The starting design is a nanobody that sits against SsrA-binding protein using all three CDR loops, with CDR3 making most of the contacts. Every binding outcome and structure here comes from calculation, not experiment. Residues are numbered sequentially along each chain, not by an antibody scheme.

Target: MAPKGSQRVVNKIVAENRKARFNYEIIDTYEAGLVLTGTEVKSLREGKANIAESYASDEGDEIWLINSHLPEYLQANRFNHEPRRRRKLLLNKREINRLRAGINRDGMTLVPLKVYFNEKGRAKLELALAKGKKLHDKRETEKERDWNRQKSRLLKGNSQ

Starting nanobody: QVKLEESGGGLVQAGGSLRLSCAASERAEFFPIMAWFRQAPGAEREFVAVIRGGGGKTYYADSVKGRFTISRDNAKVTVYLQMNNLKREDTAVYFCAVGLSQRLATSPEDYLYWGQGTQVTVSS

A model of the two together, with the target as the first chain:
């Protein structure tokens, strides 16, 4: 039932990279378009995309989404796409220059956060300019886990 | 947690060749950089080579440049080190490592997960 008073079409999220914020400090985010084949658009609309193993990188003057997985569209008769094909991102020149500087000067990584359809039904990618968390930050988390494990063993006595 | 497993080490005569492999056991996490380090007895772990995914940019320590080639197979999530013209100074335990930076990092603290190592011994 449509709600009274307004009709709002919200972005339809297809896939998220939920591990991104655990591994990365997010500096800035960007909305990028995606250059997709017809079968890729249809596959994305079925909601089975996986971006958790993906990242974006500069190559030439373009930014490319690497290792994103869009399953084959099973109803295609003759042509289908390669599921992990490289996919060109659509960004303006200023955005590309900023992202390339982040990668090449500051050691940052371009991390896909989510892929969605916007209000116009176009496929979009939320792309983060991010820093990988330092080993020290990870070691503090591991050290806390190790301490909790050791404490649990001592409280239970000699479990082995 | 990601497990890395090196293979391909062994004993080789000076001037010989070896090819090291390292495979990540988990498929759910992609690492923008993969690298090889080595450690001789009594020495600090030293950088050997690094490769970036997407375009395959590489960087080498001066001591191995021109003799060693790093490559990766994205389909198998595997990194390789082809070592040619081996010298006695190349004798070490070789470790693979993975990191989250797209920068071609040469310091161990920039890498999150490490393999257990494979021994390479170069005899005269």
């Amino acid at each position: 039932m449509a709600p009274k008073g307004s009709q709002r079409v919200v972005n339809k999220i297809v896939a998220e990279n939920r591990k991104a914020r655990f591994n990365y400090e997010i500096i800035d985010t960007y909305e990028a378009g995606l250059v997709l084949t017809g079968t890729e658009v249809k596959s994305l609309r079925e909601g089975k995309a996986n971006i958790a193993e993906s990242y974006a990188s500069d190559e030439g003057d373009e930014i490319w989404l690497i290792n994103s997985h869009l399953p084959e569209y099973l109803q295609a008769n003759r042509f289908n796409h390669e599921p992990r094909r490289r996919r060109k991102l659509l960004l303006n020149k200023r955005e590309i220059n900023r992202l390339r500087a982040g990668i090449n000067r500051d050691g940052m990584t371009l991390v896909p956060l989510k892929v969605y359809f916007n209000e116009k039904g176009r496929a979009k990618l939320e792309l983060a300019l991010a820093k990988g968390k330092k080993l020290h930050d990870k070691r503090e988390t591991e050290k806390e886990r190790d301490w909790n494990r050791q404490k649990s063993r001592l409280l239970k006595g000699n479990s082995q | 947690q990601v497990k890395l497993e090196e293979s391909g080490g062994g004993l080789v005569q000076a001037g010989g060749s070896l090819r090291l492999s390292c495979a990540a056991s988990e498929r759910a996490e992609f690492f923008p950089i993969m690298a090889w380090f080595r450690q001789a007895p009594g020495a600090e772990r030293e950088f050997v080579a690094v490769i970036r995914g997407g375009g395959g940019k590489t960087y080498y320590a001066d001591s191995v440049k021109g003799r060693f080639t790093i490559s990766r197979d994205n389909a198998k999530v595997t990194v390789y080190l082809q070592m040619n013209n081996l010298k006695r100074e190349d004798t070490a335990v070789y470790f693979c490592a993975v990191g989250l930076s797209q920068r071609l990092a040469t310091s161990p603290e920039d890498y999150l997960y490490w393999g257990q190592g494979t021994q390479v011994t170069v005899s005269s």

In CDR1, E29 hydrogen-bonds to target N23, and F30 rests on target E53 and Y55. In CDR2, R52 bonds to target S57, and the backbones of G53 and G54 to target Y55. In CDR3, L100 lies against target N23, Y24 and G132, while Q102 reaches target Y55, A56, S57 and T109. S101 and R103 meet target G107, and L112 touches target L135.

## Trial 1: position 54

What does G54S do to a CDR2 glycine whose backbone bonds to target Y55? It is predicted to diminish binding, and the starting sequence remains the working design. The variant cannot be placed reliably, perhaps because the loop needs a backbone shape that glycine adopts most easily.

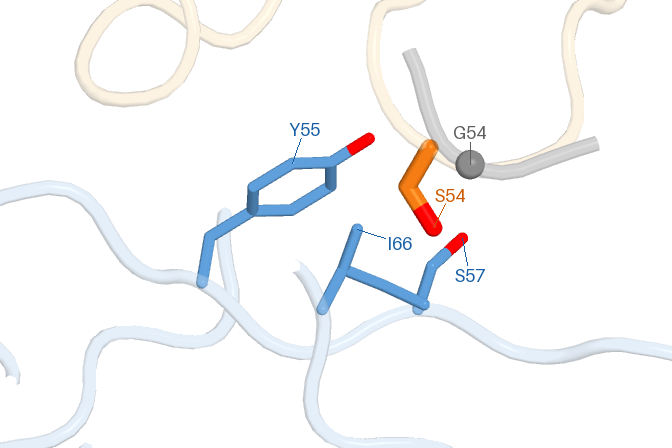
G54S overlaid on the earlier pose near target Y55, S57 and I66, with the old side chain gray, the new one orange and target residues blue. In every panel, a dashed line is a polar contact in that particular model; the discussion ignores those that don't recur across predictions.

## Trial 2: positions 32 and 107

What follows from P32I and S107K, where the CDR1 proline only grazes target Y24 and T109 and the CDR3 serine has no lasting contact? The pair is predicted to boost binding greatly and becomes the working design.

I32 rests against target Y55, while K107 stays unengaged. The pose shifts: binder R52 leaves target S57 to lie against and bond with Y55, and binder Q102 gains target I103. Binder F30 loses target Y55, and binder S101 its bond to target G107. Better burial of the tyrosine is a plausible cause, though this trial does not separate the changes.

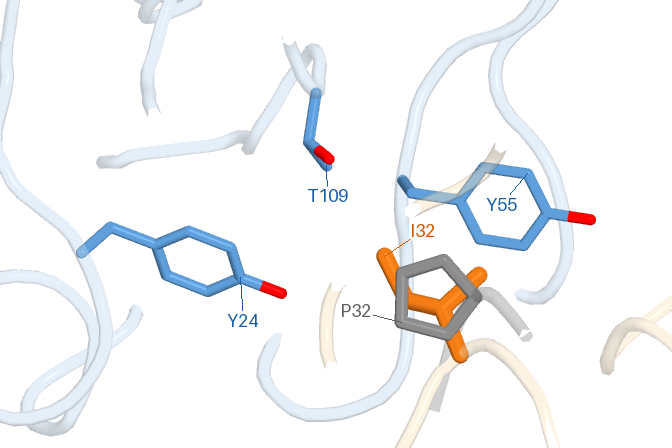
P32I beside target Y24, Y55 and T109.

## Trial 3: position 30

How does F30K fare, replacing a ring that leans on target E53? It scores far below the working design, and no dependable pose emerges. Lysine could in principle pair with the glutamate, but the ring's broad surface may matter more than charge.

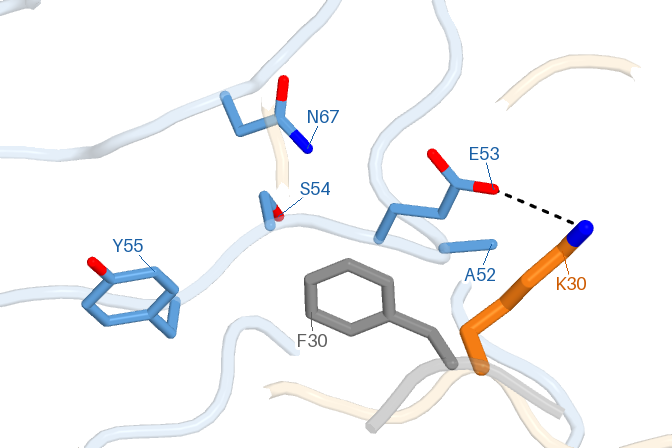
F30K near target A52, E53 and Y55.

## Trial 4: positions 30 and 32

What if F30N and I32M replace the residues resting on target E53 and Y55, respectively? The calculation strongly disfavors the pair.

N30 only brushes target A52 and Y55, while M32 contacts target Y55 and T109. In a shifted pose, the binder's G54 backbone bonds to target Y55, but R52 loses that tyrosine and L112 loses target L135. These losses may explain the drop, and either change could be responsible.

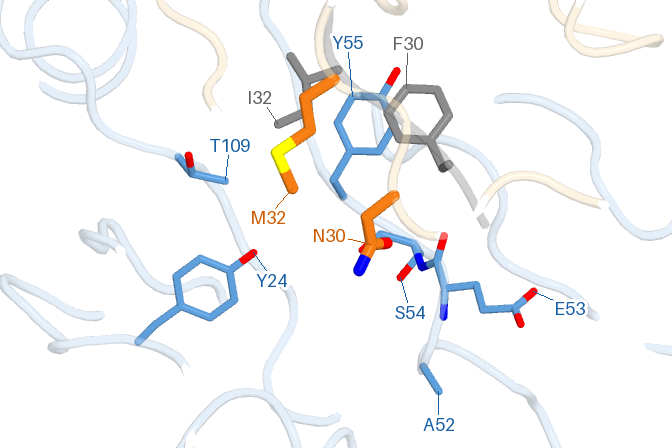
F30N and I32M near target E53, Y55 and T109, with the old binder overlaid on the new pose.

## Trial 5: position 102

What happens with Q102H? This CDR3 glutamine nestles against target Y55, I103 and T109, bonds to the backbones of target A56 and L110, and uses its own backbone to bond to T109. The change is predicted to diminish binding sharply, leaving the pose uncertain. Histidine can form hydrogen bonds, but its ring probably cannot match the reach and geometry of the amide.

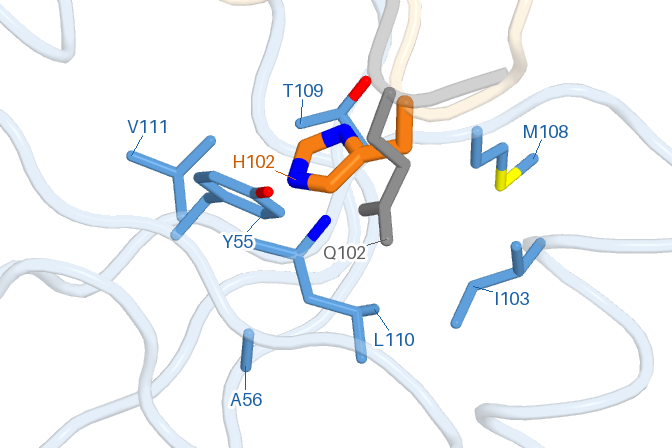
Q102H overlaid on the earlier pose among target Y55, A56, I103, T109 and L110.

## Trial 6: positions 54 and 57

What comes of G54A with K57G, when the glycine skims target I66 and N67 and the lysine forms a salt bridge with target E59? The variant scores below the working design.

A54 touches target N67 and bonds through its backbone to target Y55, but binder R52 and G53 lose their bonds to that tyrosine. G57 holds no contact. Either the missing salt bridge or the rearranged bonding could account for the decline.

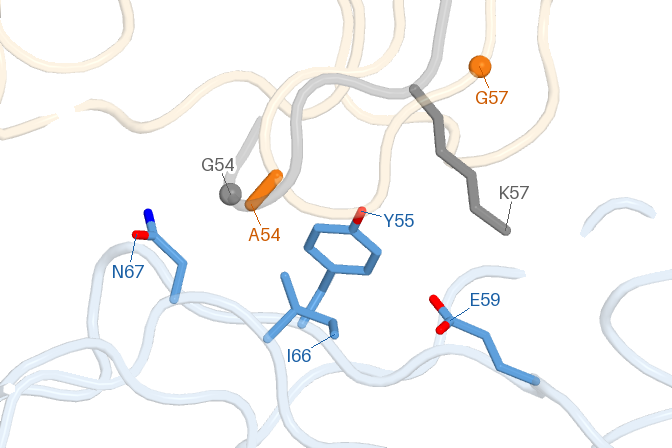
G54A and K57G near target Y55, E59, I66 and N67.

## Trial 7: positions 32 and 53

How do I32P and G53A do together, given that the isoleucine lies against target Y55 and the glycine's backbone bonds to it? They are heavily disfavored by the calculation, which finds no convincing placement. Both alter the tyrosine's surroundings, and this trial alone cannot apportion the loss.

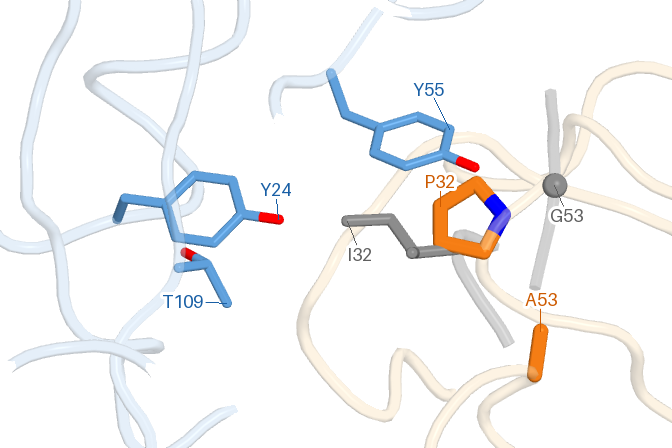
I32P and G53A beside target Y24, Y55 and T109.

## Trial 8: position 102

What does Q102F make of the glutamine's site between target Y55, I103 and T109? It scores far below the working design, with no trustworthy pose. Phenylalanine is bulkier and cannot make the side-chain bonds to the backbone of target A56 and L110, so nonpolar contact alone seems insufficient.

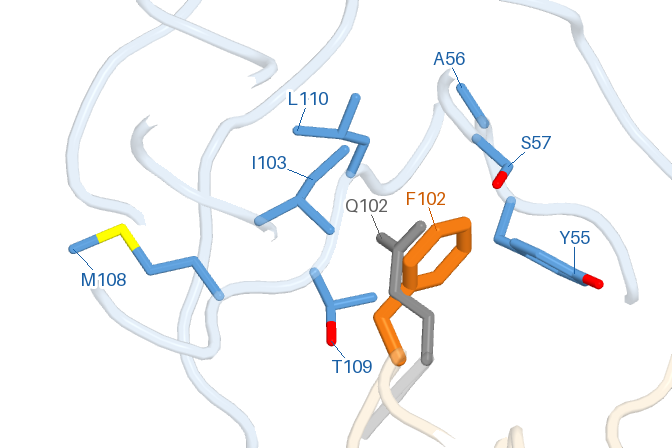
Q102F overlaid on the earlier pose among target Y55, A56, I103, T109 and L110.

## Trial 9: position 32

What is the effect of I32F, which puts a ring where isoleucine meets target Y55? Predicted binding is greatly diminished, and the binder finds no settled position. The space may suit a branched aliphatic group but be too tight for a rigid ring.

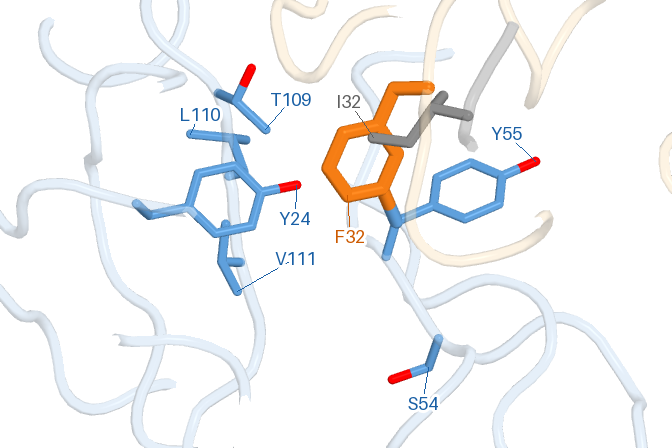
I32F near target Y24, Y55 and T109.

## Trial 10: position 53

What does G53A do alone, at the glycine whose backbone bonds to target Y55? It is favored by the calculation and joins the working design. A53 keeps the same bond, so the contacts do not explain the gain; alanine may steady the loop. In hindsight, this points to the proline as the likelier problem in trial 7.

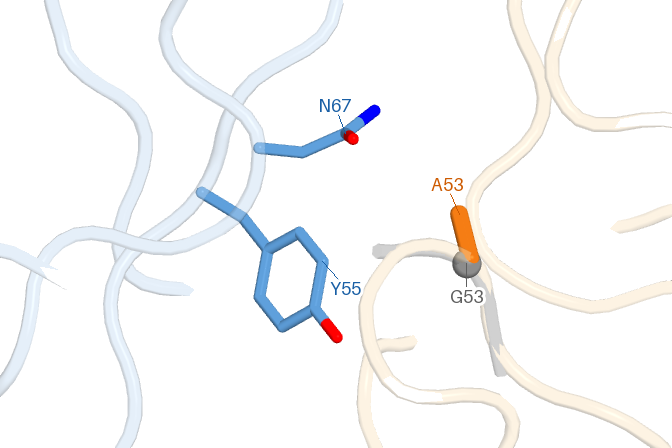
G53A beside target Y55 and N67.

## Trial 11: positions 28, 100 and 105

How do A28S, L100I and A105S fare together? Neither alanine has a lasting contact, while the leucine sits against target N23, Y24 and G132 and bonds through its backbone to target Y24 and T109. The trio is predicted to boost binding and is carried forward.

The pose shifts, and the S28 backbone bonds to target K19. I100 retains the leucine's contacts except the T109 bond, and S105 remains unengaged. The new CDR1 bond may help, but no single change can be credited.

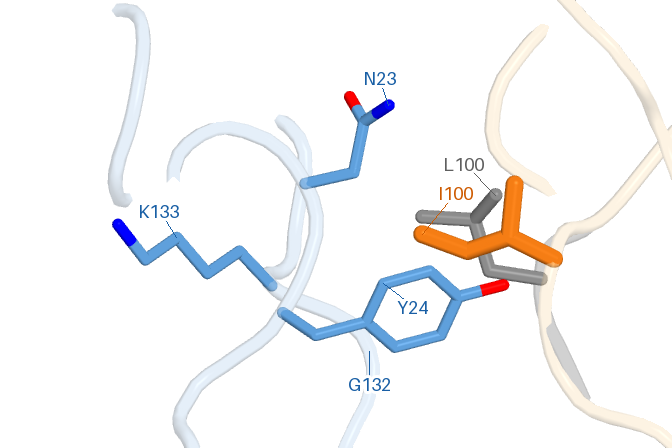
L100I against target N23, Y24 and G132.

## Trial 12: position 54

What about G54D, at a glycine lightly touching target Y55, I66 and N67? It scores below the working design. As the pose moves, the D54 backbone bonds to target Y55, binder A53 trades its own bond there for simple contact, and binder R52 bonds to target S57. As with serine and alanine, adding a side chain here may unsettle the loop.

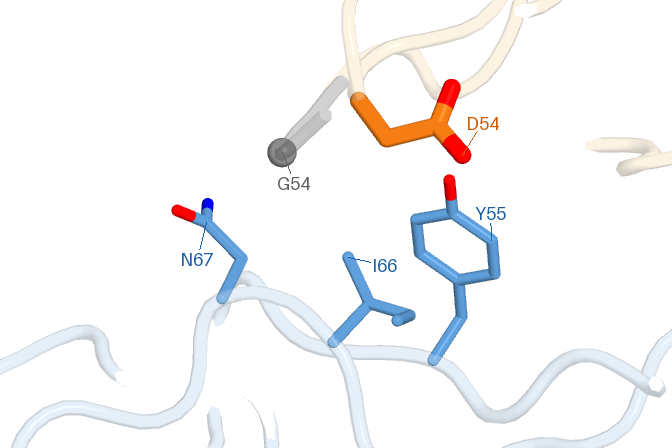
G54D near target Y55, I66 and N67.

## Trial 13: positions 30 and 102

What results from F30Y and Q102E, altering the ring on target E53 and the amide bonded to target A56 and L110? The calculation strongly disfavors them and yields no reliable pose. Glutamate keeps glutamine's shape but cannot donate side-chain hydrogen bonds, and it would bring a charge into an enclosed site. That is a plausible cause, although the tyrosine may also contribute.

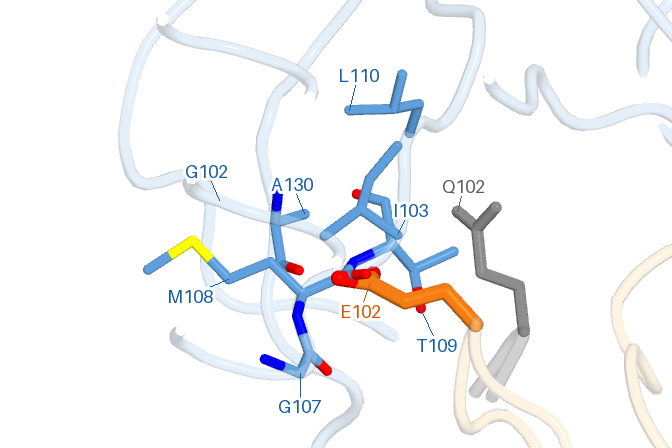
Q102E overlaid on the earlier pose near target I103, T109 and L110.

## Trial 14: positions 30 and 53

Where do F30L and A53S lead, changing the contact with target E53 and the residue whose backbone bonds to target Y55? They are predicted to diminish binding greatly. The pose shifts, yet L30 and S53 preserve both interactions, so the contacts leave the drop unexplained.

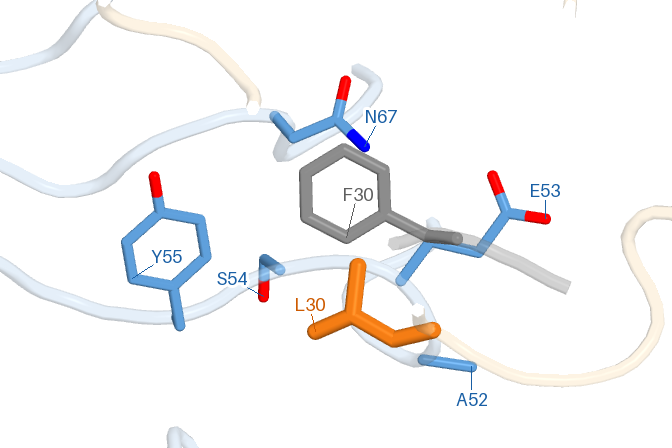
F30L near target A52, E53 and Y55.

## Trial 15: position 52

How does R52Y affect the arginine that both lies against and bonds to target Y55? The variant scores far below the working design, and its placement is uncertain. A stiff ring probably cannot do both jobs as the long, flexible arginine does.

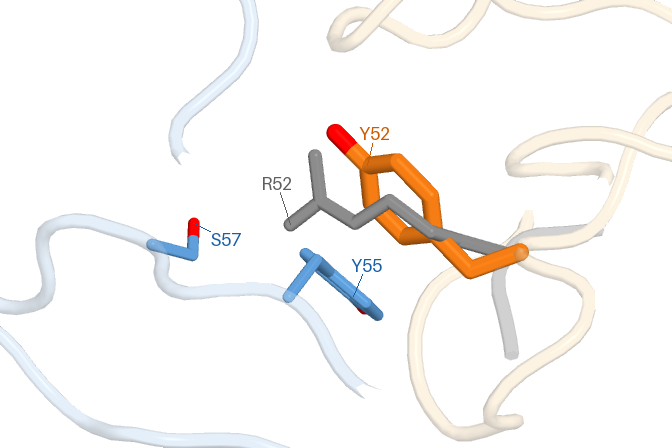
R52Y overlaid on the earlier pose beside target Y55 and S57.

## Trial 16: position 32

What does I32P do alone, restoring the original residue where isoleucine rests on target Y55? It is strongly disfavored, with no credible pose. Proline likely covers too little of the tyrosine and restricts the backbone, which supports I32 as a major contributor in trial 2.

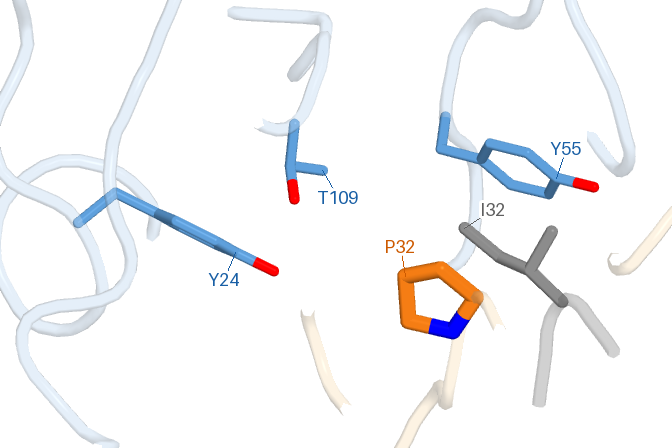
I32P near target Y24, Y55 and T109.

## What the target wants

The best design comes from trial 11 and carries A28S, P32I, G53A, L100I, A105S and S107K. It scores far above the start, and its interface is modelled with confidence.

Final nanobody: QVKLEESGGGLVQAGGSLRLSCAASERSEFFIIMAWFRQAPGAEREFVAVIRAGGGKTYYADSVKGRFTISRDNAKVTVYLQMNNLKREDTAVYFCAVGISQRLSTKPEDYLYWGQGTQVTVSS

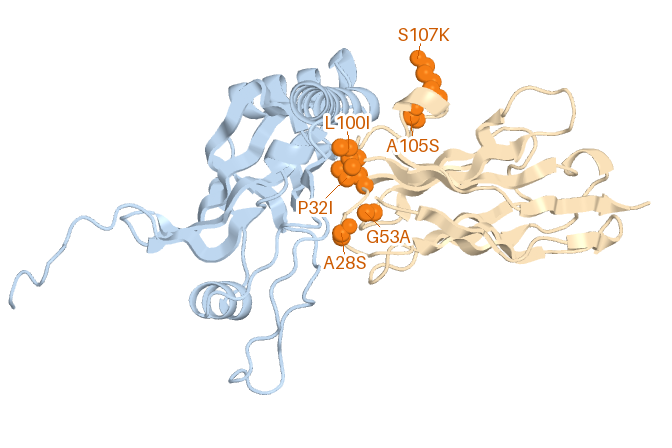
The whole final complex, with the target pale blue, the binder pale orange and side chains that differ from the start as orange spheres.

The predictions favor a binder that surrounds target Y55, with branched, nonpolar I32, flexible R52 and the backbone of small A53. They also favor glutamine at binder position 102, whose neutral amide bonds to the backbone of target A56 and L110.

Around this core, the preferred design keeps aromatic F30 on target E53, glycine at binder position 54, and aliphatic I100 against target N23, Y24 and G132. At the edges, binder S28 bonds to target K19, R103 bonds to the backbone of target N104, D110 forms a salt bridge with target K134, and L112 rests on target K134 and L135. The separate value of these edge contacts is untested.

On the binder, the calculations argue against proline at 32, rings at 32, 52 or 102, lysine at 30 and side chains at 54. Other replacements at 30, and glutamate at 102, are disfavored too, but were tried only alongside another change.